# Nanobody design against a Lentzea anti-sigma factor antagonist

A histidine on a β-strand, with acidic and hydrophobic residues nearby, marked the binding site on the target, an anti-sigma factor antagonist from Lentzea (possibly a single domain of it). The binder was a 124-residue nanobody. All structures and binding outcomes here were computed, and none was measured.

Target sequence: MRMSEHVPDVPDSVTATEVDGVPVVRVTGEVDEHTVEPIRSALTAQFDRHSPAIVLDLCATTFFGSTGLSVLVESQQRAENQDVVFAVVAPQRAVLRPMAVTGVDRVVHVHQTLPDALAAVRIQLVS

Starting nanobody: QVQLVESGGSLVQPGGSLRLSCAASGRTRSINAMGWFRQAPGKEREFVAAIKLLNLRTNYADSAKGRFTLSRDNTKNTVYLQMNSLKPDDTAVYYCAARRRSGFSTEPEDYDYWGQGTQVTVSS

Here is the predicted structure of the unmutated complex.
Amino acid sequence: MRMSEHVPDVPDSVTATEVDGVPVVRVTGEVDEHTVEPIRSALTAQFDRHSPAIVLDLCATTFFGSTGLSVLVESQQRAENQDVVFAVVAPQRAVLRPMAVTGVDRVVHVHQTLPDALAAVRIQLVS
Amino acid sequence: QVQLVESGGSLVQPGGSLRLSCAASGRTRSINAMGWFRQAPGKEREFVAAIKLLNLRTNYADSAKGRFTLSRDNTKNTVYLQMNSLKPDDTAVYYCAARRRSGFSTEPEDYDYWGQGTQVTVSS
């Protein structure tokens, strides 16, 4: 009997990389009060480097709590203050539903896939 | 600094269609949303529609829903307002506006840049 729907834990991780010259911060696993600070730190590092764009890729995020919503709002506000193009990738209901219930999806720019986010960022940067 | 230039305002018959354009230039990276307001004689400017430039999400006033479609050019900061099933009550000067903040707003004071306006007249 499978007592838990507990899939083997995907290690929580935050990585920063570049795709076609655009910084991408990828989050794997759960986003809650115990995991949020590395995410905030990774985004802050990109903002401190004065990157013209930042993509937050949440497609591998398995849980997205209120601290994650706070990071989205904070990051969008900082992006506006620094003229940074900030995009979020989140196709899954675990992230989209909390955003919709709180209205955060009307504040941040959500995309279904990383290629879509990168294409939109590129257009905005050359415009 | 961002400059907005509207075009496409015209005289049309009731039931007709019209497409307005707004081209943004200057530091366009600094804007997150563009929209349309309108002002009929003797009335306050009222919200029509807005679009977020990065993910193309739209917000429409009730008076525009189902009749107007706001879209963005695929390669530049030009937005289009397609207006169908026009009524005499749609007669107004239409103003393009742009906003640095990413959230939607229906309030004119929340928009940072404004165009000069284009006249739309719906009359037989």

Numbering runs sequentially along each chain, without an antibody scheme. Substitutions were all in the nanobody, and each mutant was compared with the parent sequence, meaning the best design up to that point.

## 1. T28Q+L54T+R57D

In CDR1, Thr28 hydrogen-bonded to the backbone of target Ser127. In CDR2, Leu54 lay against target Val85, Ala87, His109 and Ala120, while Arg57 formed a salt bridge and a backbone hydrogen bond with target Asp105.

The variant was dropped, as it was predicted to bind far worse. No reliable pose emerged. Threonine probably covered the hydrophobic patch poorly, and aspartate may have repelled target Asp105, but the effects could not be separated.

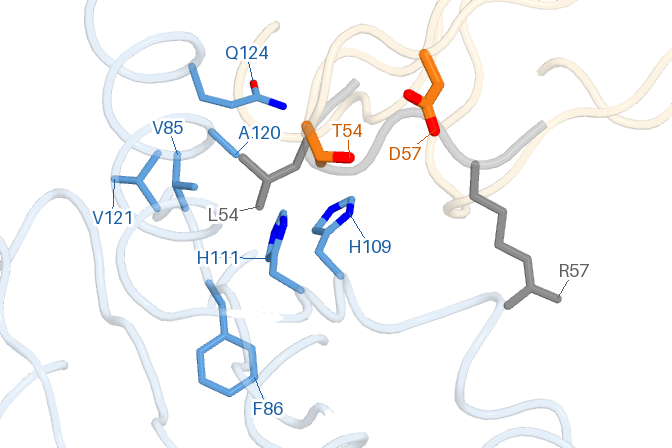
L54T and R57D with target Val85, His109 and Ala120, showing old side chains in gray, new ones in orange and target residues in blue. The close-ups each come from a single predicted structure, whose polar contacts are dashed; the text goes by what most predictions agree on, which may be fewer bonds.

## 2. N55D

Asn55, in CDR2, rested against target His109.

The bottom line on N55D was improved predicted binding, and it entered the parent sequence. Asp55 kept that contact and added a hydrogen bond to the backbone of target Val110, while nanobody Leu54 reached target Gln124. Aspartate is about the size of asparagine but accepts hydrogen bonds more strongly, which likely suited the histidine and the strand backbone beside it.

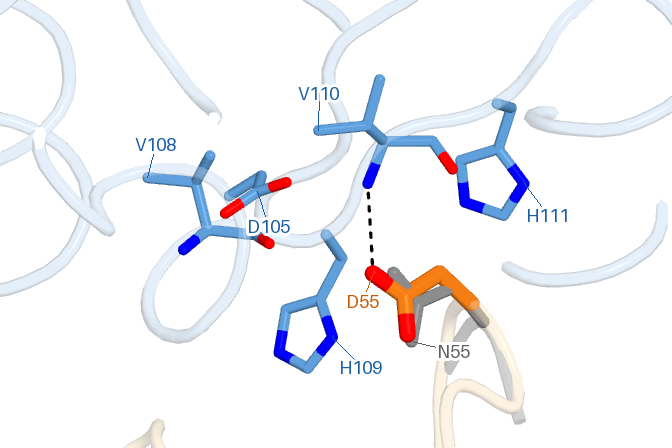
N55D with target His109, Val110 and His111.

## 3. A33I+K52Y+G103P

Ala33 in CDR1 had no stable contact. Lys52 in CDR2 hydrogen-bonded to the backbone of target Asp105, Arg106 and Val108 and lay against Arg106 and His109. Gly103 in CDR3 only grazed target Arg106 and Val107.

Incorporating the three boosted predicted affinity, and all were carried forward. Tyr52 retained the packing and the Arg106 backbone bond, Pro103 settled against target Arg106, and Ile33 made no lasting contact. Nanobody Asp55 now bonded to target His109 in place of Val110, and nanobody Arg57 traded its Asp105 salt bridge for a backbone bond. A broad aromatic ring and a stiffer CDR3 may both have helped, though neither was tested alone.

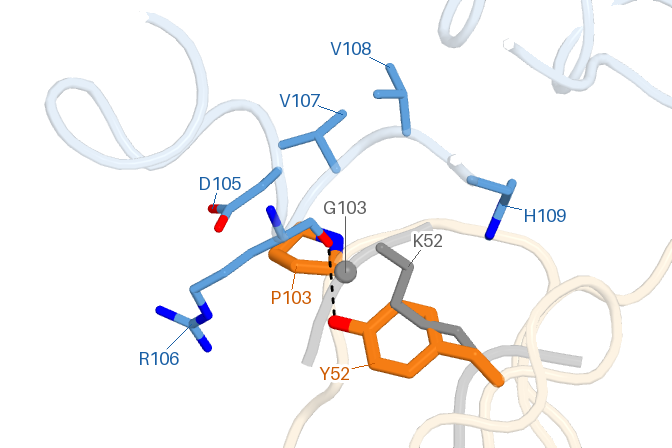
K52Y and G103P with target Arg106, Val107 and His109.

## 4. D55E

Asp55 both leaned on and hydrogen-bonded to target His109.

Against the parent sequence, D55E was predicted to leave a far poorer binder. Glu55 still touched the histidine but bonded to the backbone of target Val110. Nanobody Tyr52 came off His109, and nanobody Arg27 lost its salt bridge to target Asp83. With the charge unchanged, the extra methylene probably shifted the fit.

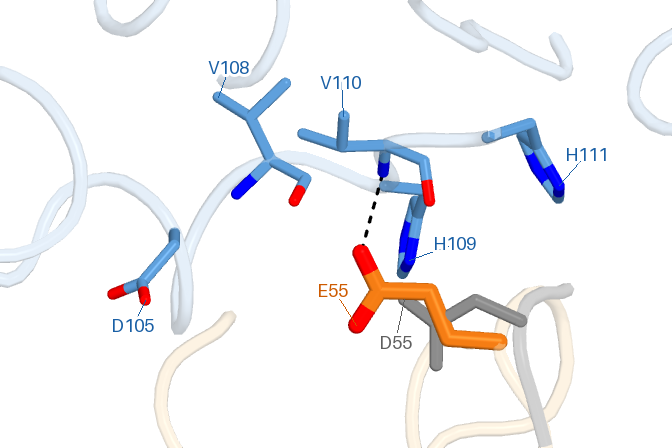
D55E with target His109, Val110 and His111.

## 5. L53H+R57M

In CDR2, Leu53 lay against target Gln124, and Arg57 hydrogen-bonded to the backbone of target Asp105 and Val108.

When it came to this pair, predicted binding got much worse, and the complex could not be modelled with confidence. Methionine cannot donate hydrogen bonds to backbone carbonyls as arginine does, a plausible cost, although the more polar His53 may also have contributed.

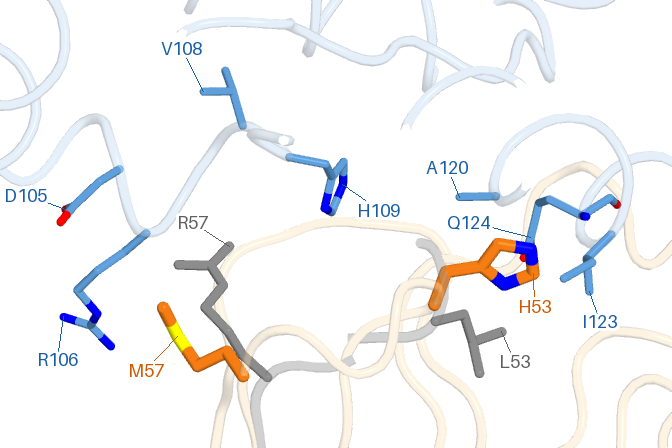
R57M and L53H, laid onto the earlier design's pose, with target Asp105, Val108 and Gln124.

## 6. Y52G+D55S

Tyr52 covered target Arg106 and His109 and bonded to the Arg106 backbone. Asp55 held the histidine through packing and a hydrogen bond.

This variant was set aside, with much weaker predicted binding. Gly52 had no stable contact, and Ser55 only brushed target His109. Nanobody Leu54 also lost target Ala87, and nanobody Pro103 lost Arg106. Shrinking both side chains apparently left the histidine poorly supported and loosened neighbouring contacts.

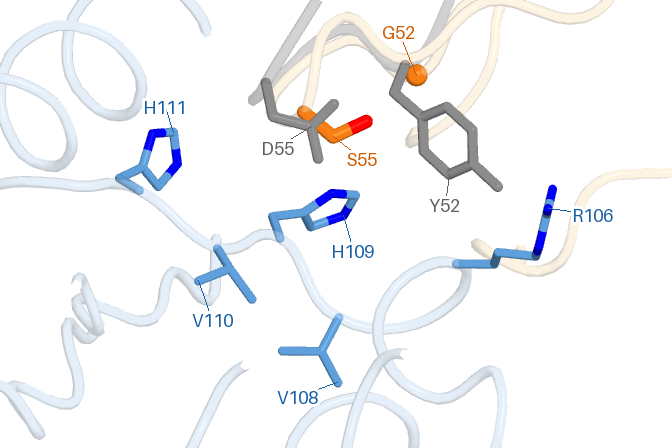
D55S and Y52G with target Arg106, His109 and Val110.

## 7. G26L+R100V+R101G

Gly26 in CDR1 skimmed target Ser127. In CDR3, Arg100 formed a salt bridge with target Asp83 and bonded to the Glu80 backbone, while Arg101 lay against Glu80.

The upshot was far poorer predicted binding, with no dependable pose. Removing two positive charges opposite an acidic patch was the likeliest cause, but leucine could also have strained CDR1.

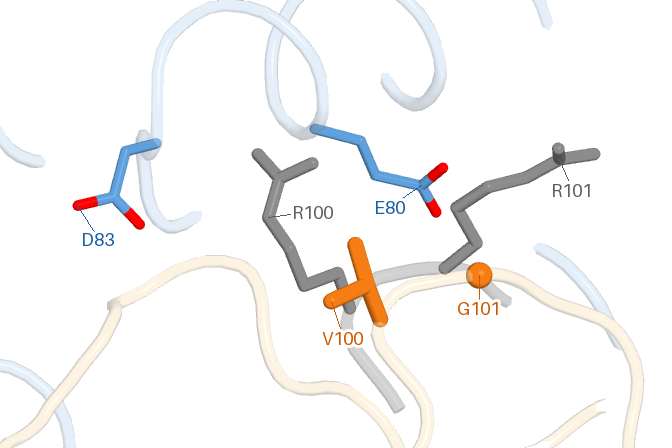
R100V and R101G with target Glu80 and Asp83.

## 8. Y52L+L54P

Tyr52 engaged target Arg106 and His109, and Leu54 sat on target Val85, Ala87, His109, Ala120 and Val121.

Incorporating the pair sharply reduced predicted affinity, and the binder's placement became uncertain. Leucine lacks the hydrogen-bonding group that both lysine and tyrosine offered at position 52. Proline probably covered less of the hydrophobic patch and may have bent CDR2.

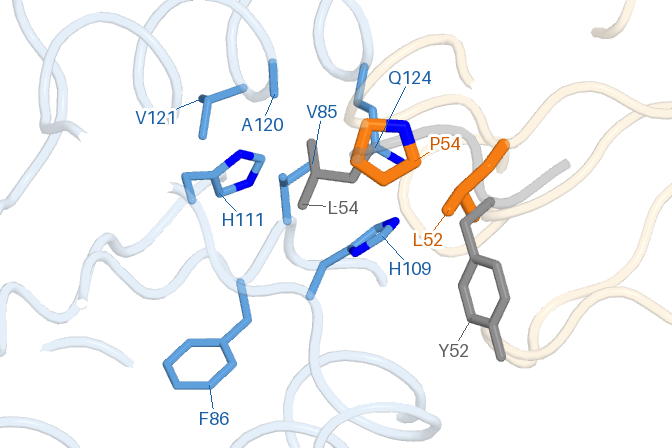
L54P and Y52L with target Val85, His109, Ala120 and Val121.

## 9. S30Y

Ser30, in CDR1, sat against target Asp83.

Relative to the parent sequence, S30Y was predicted to give a poorer binder. Tyr30 also touched Asp83, but nanobody Arg29 lost its bond to that residue's backbone while gaining one to target Gln124. The bulky ring may have nudged CDR1 without adding a useful interaction of its own.

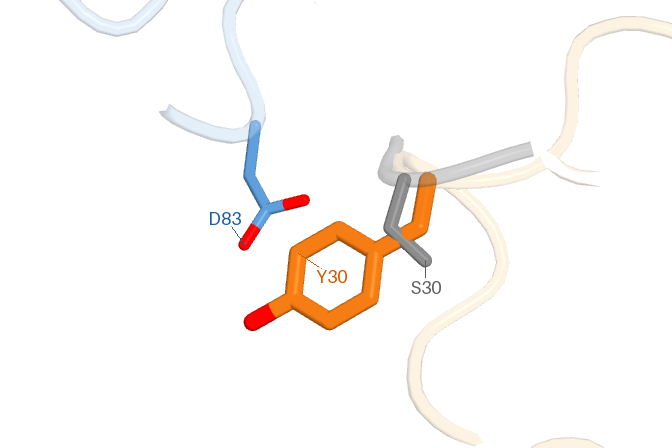
S30Y with target Asp83.

## 10. M34I

Met34, at the end of CDR1, had no persistent contact with the target.

With M34I, predicted binding stayed about where it was, and methionine was retained. Ile34 was equally remote, and the only contact lost was between nanobody Leu53 and target Gln124. This position usually faces a nanobody's core, where one hydrophobic residue could plausibly replace another.

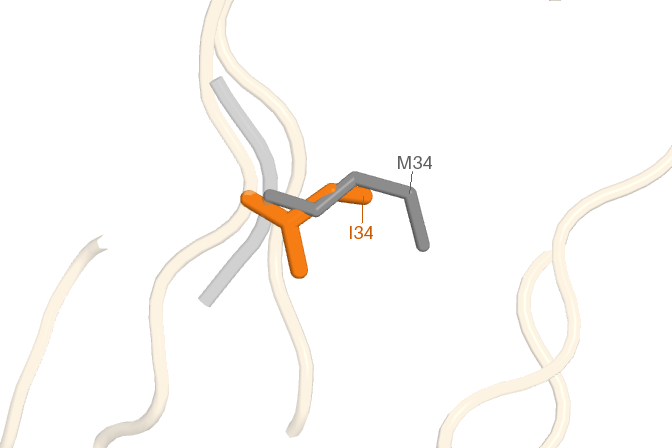
M34I, with no target residue close enough to be drawn.

## 11. R57F+R100N

Arg57 bonded to the backbone of target Asp105 and Val108. Arg100 paired with target Asp83 and bonded to the Glu80 backbone.

The variant was discarded, being predicted to bind far worse. It had no trustworthy pose. Phenylalanine offers no side-chain hydrogen bonds, and asparagine is short and uncharged, so polar anchors in two loops were probably lost together.

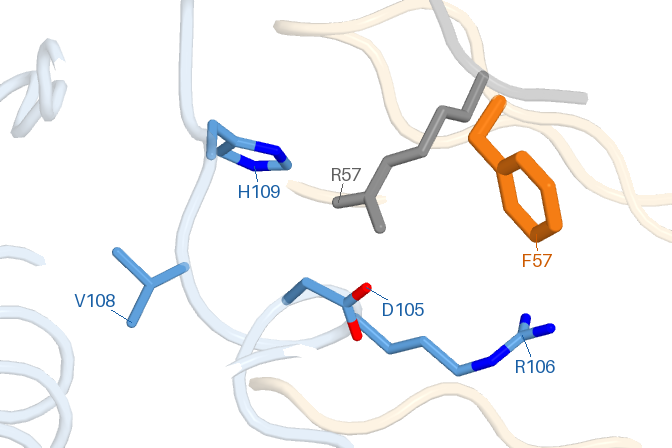
R57F with target Asp105, Arg106 and Val108.

## 12. S30G+S102N

Ser30 touched target Asp83. Ser102, in CDR3, lay against target Val107, bonded to the backbone of Arg106 and Val107, and used its own backbone to bond to Glu80.

The net result was improved predicted binding, and both substitutions joined the parent sequence. Gly30 only skimmed target Asp83. Asn102 kept the Glu80 and Val107 contacts, gave up the Arg106 bond and gained one to target His109, while nanobody Asn32 switched from His109 to Glu80. The longer amide may have bridged the site better, or glycine may have relaxed CDR1; the mutant did not distinguish the two.

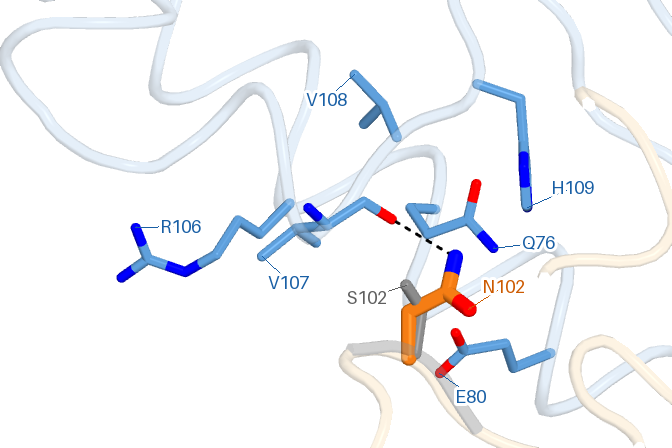
S102N with target Glu80, Val107 and His109.

## 13. Y52K+L53V+N102S

Tyr52 lay on target His109 and bonded to the Arg106 backbone, Leu53 grazed target Gln124, and Asn102 linked target Glu80, Val107 and His109.

Incorporating these, two of them reversions, reduced predicted affinity. Lys52 still touched target His109 and bonded to the backbone of Asp105 and Val108, while Val53 remained peripheral. Ser102 and nanobody Asp55 both lacked the parent's bonds to the histidine, although nanobody Asn32 regained one. That rearrangement may explain the decline, but no single substitution could be blamed.

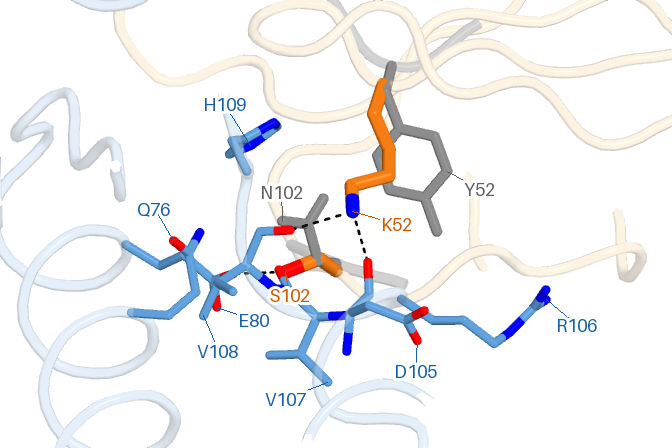
N102S and Y52K with target Glu80, Asp105, Val108 and His109.

## 14. N32G+Y52H+L53F

Asn32 in CDR1 hydrogen-bonded to target Glu80. Tyr52 contacted target Arg106 and His109, and Leu53 lightly touched target Gln124.

Against the parent sequence, this mutant was predicted to be a much poorer binder, and its pose was unresolved. Glycine removed a polar side chain, histidine may have fallen short of the Arg106 backbone, and phenylalanine may have crowded CDR2.

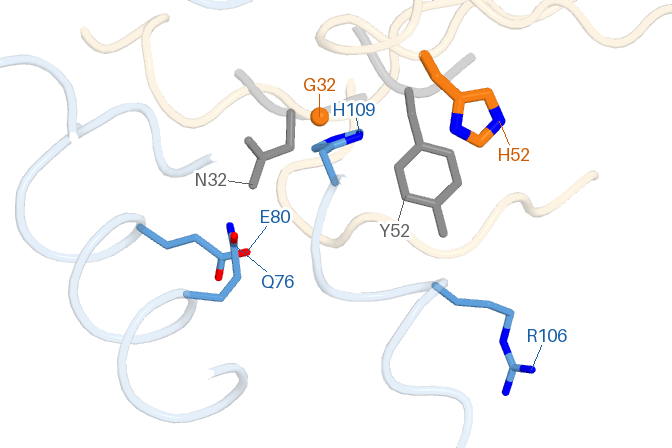
Y52H and N32G with target Glu80, Arg106 and His109.

## 15. D55N+P103G

Asp55 bonded to and rested on target His109, and Pro103 lay against target Arg106.

When both reverted to their starting residues, predicted binding got far worse. Asn55 only brushed target His109 and His111, and Gly103 scarcely reached Arg106 and Val107. Nanobody Asn32 and Arg101 also lost polar contacts with target Glu80. This fitted the earlier preference for aspartate, although a more flexible CDR3 may have added to the loss.

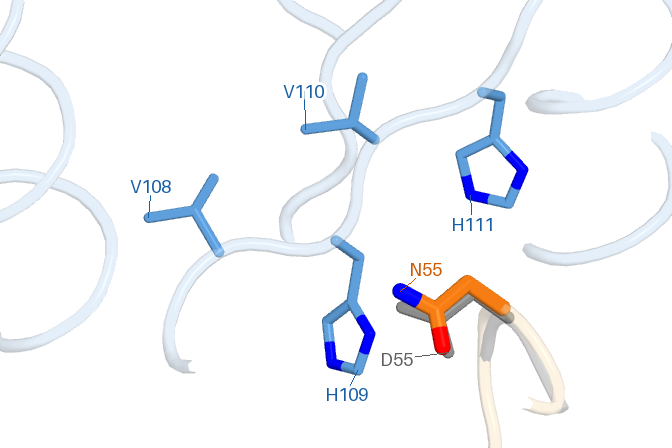
D55N with target His109, Val110 and His111.

## 16. N32P+R101Y

Asn32 bonded to target Glu80. Arg101 lay along that glutamate, formed a salt bridge with it and bonded to target Asn81.

The variant was rejected, with far weaker predicted binding and no convincing pose. Proline cannot donate a hydrogen bond and tyrosine has no positive charge, so target Glu80 probably lost both partners. Proline may also have distorted CDR1.

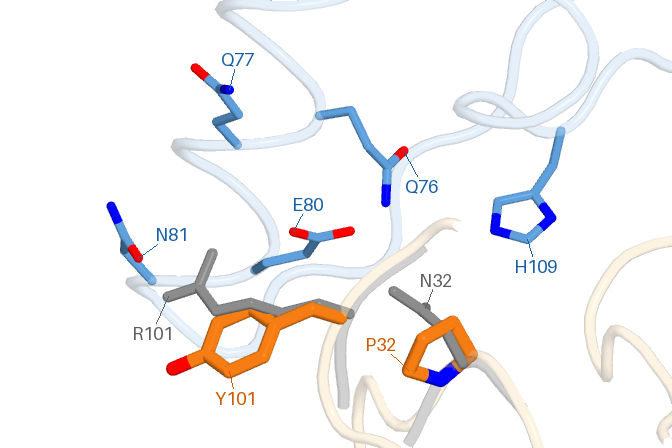
R101Y and N32P, laid onto the earlier design's pose, with target Glu80 and Asn81.

## 17. G30Y

Gly30 made only slight contact with target Asp83.

The bottom line on G30Y was poorer predicted binding. Tyr30 pressed against target Asp83, nanobody Tyr52 regained packing on target Arg106, and nanobody Asn77 bonded to target Ser127. These added contacts did not explain the decline. Tyrosine had now fared worse than both serine and glycine, suggesting that a small residue suited this position.

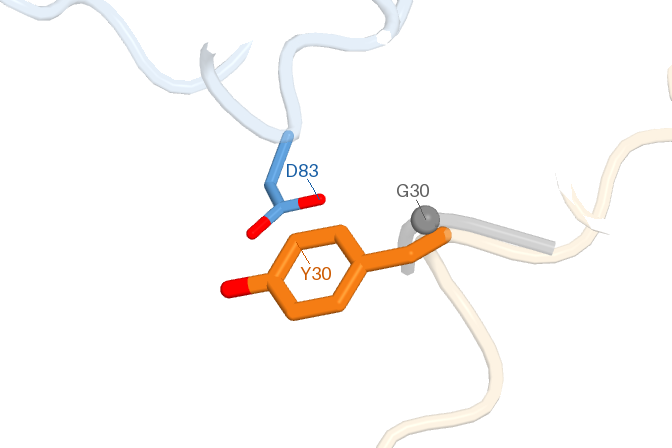
G30Y with target Asp83.

## 18. R29M+R101I

Arg29 in CDR1 lay against target Pro52, Val85 and Leu125, bonded to the Asp83 backbone, and used its own backbone to bond to Gln124. Arg101 engaged target Glu80 and Asn81.

Incorporating the pair greatly reduced predicted affinity, and no pose could be assigned with confidence. Methionine and isoleucine could still offer nonpolar surface, so the missing charges and side-chain hydrogen bonds were the likelier cause.

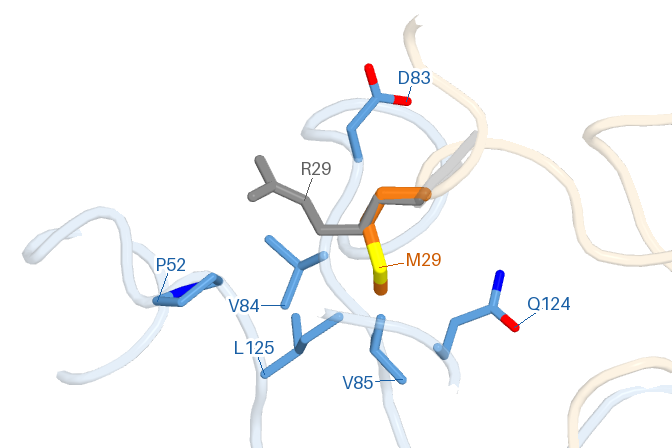
R29M, laid onto the earlier design's pose, with target Pro52, Asp83, Val85 and Leu125.

## The best design and what the target favored

Mutant 12 was the best overall, carrying S30G+A33I+K52Y+N55D+S102N+G103P. It was predicted to bind far better than the starting nanobody, with a confidently modelled interface.

Final nanobody: QVQLVESGGSLVQPGGSLRLSCAASGRTRGINIMGWFRQAPGKEREFVAAIYLLDLRTNYADSAKGRFTLSRDNTKNTVYLQMNSLKPDDTAVYYCAARRRNPFSTEPEDYDYWGQGTQVTVSS

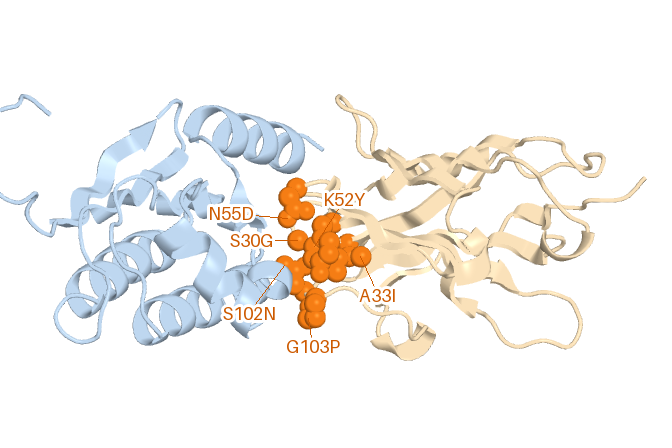
The final complex, with the target in pale blue, the binder in pale orange and side chains that differ from the start as orange spheres.

The predictions favored surrounding target His109 with nanobody Tyr52 and Leu54 for packing, and Asp55 and Asn102 for hydrogen bonds. The clearest evidence was at position 55, where a short acidic side chain beat both asparagine and glutamate in single substitutions. Leu54 also covered the hydrophobic patch of target Val85, Ala87 and Ala120, and Pro103 lay against target Arg106.

Around that centre, the predictions favored long, positive hydrogen-bond donors. Nanobody Arg27, Arg29, Arg100 and Arg101, helped by Asn32, served target Glu80 and Asp83, while Arg57 held the backbone of target Asp105 and Val108. Every mutant that replaced Arg29, Arg57, Arg100 or Arg101 was predicted to bind far worse, though each carried other substitutions too. Arg27 went untested, as did framework Arg72, which bonded to target Gln124.

On the whole, the predictions argued against stripping those arginines, shrinking the residues around target His109, lengthening the acid at nanobody position 55 or placing a bulky ring at position 30.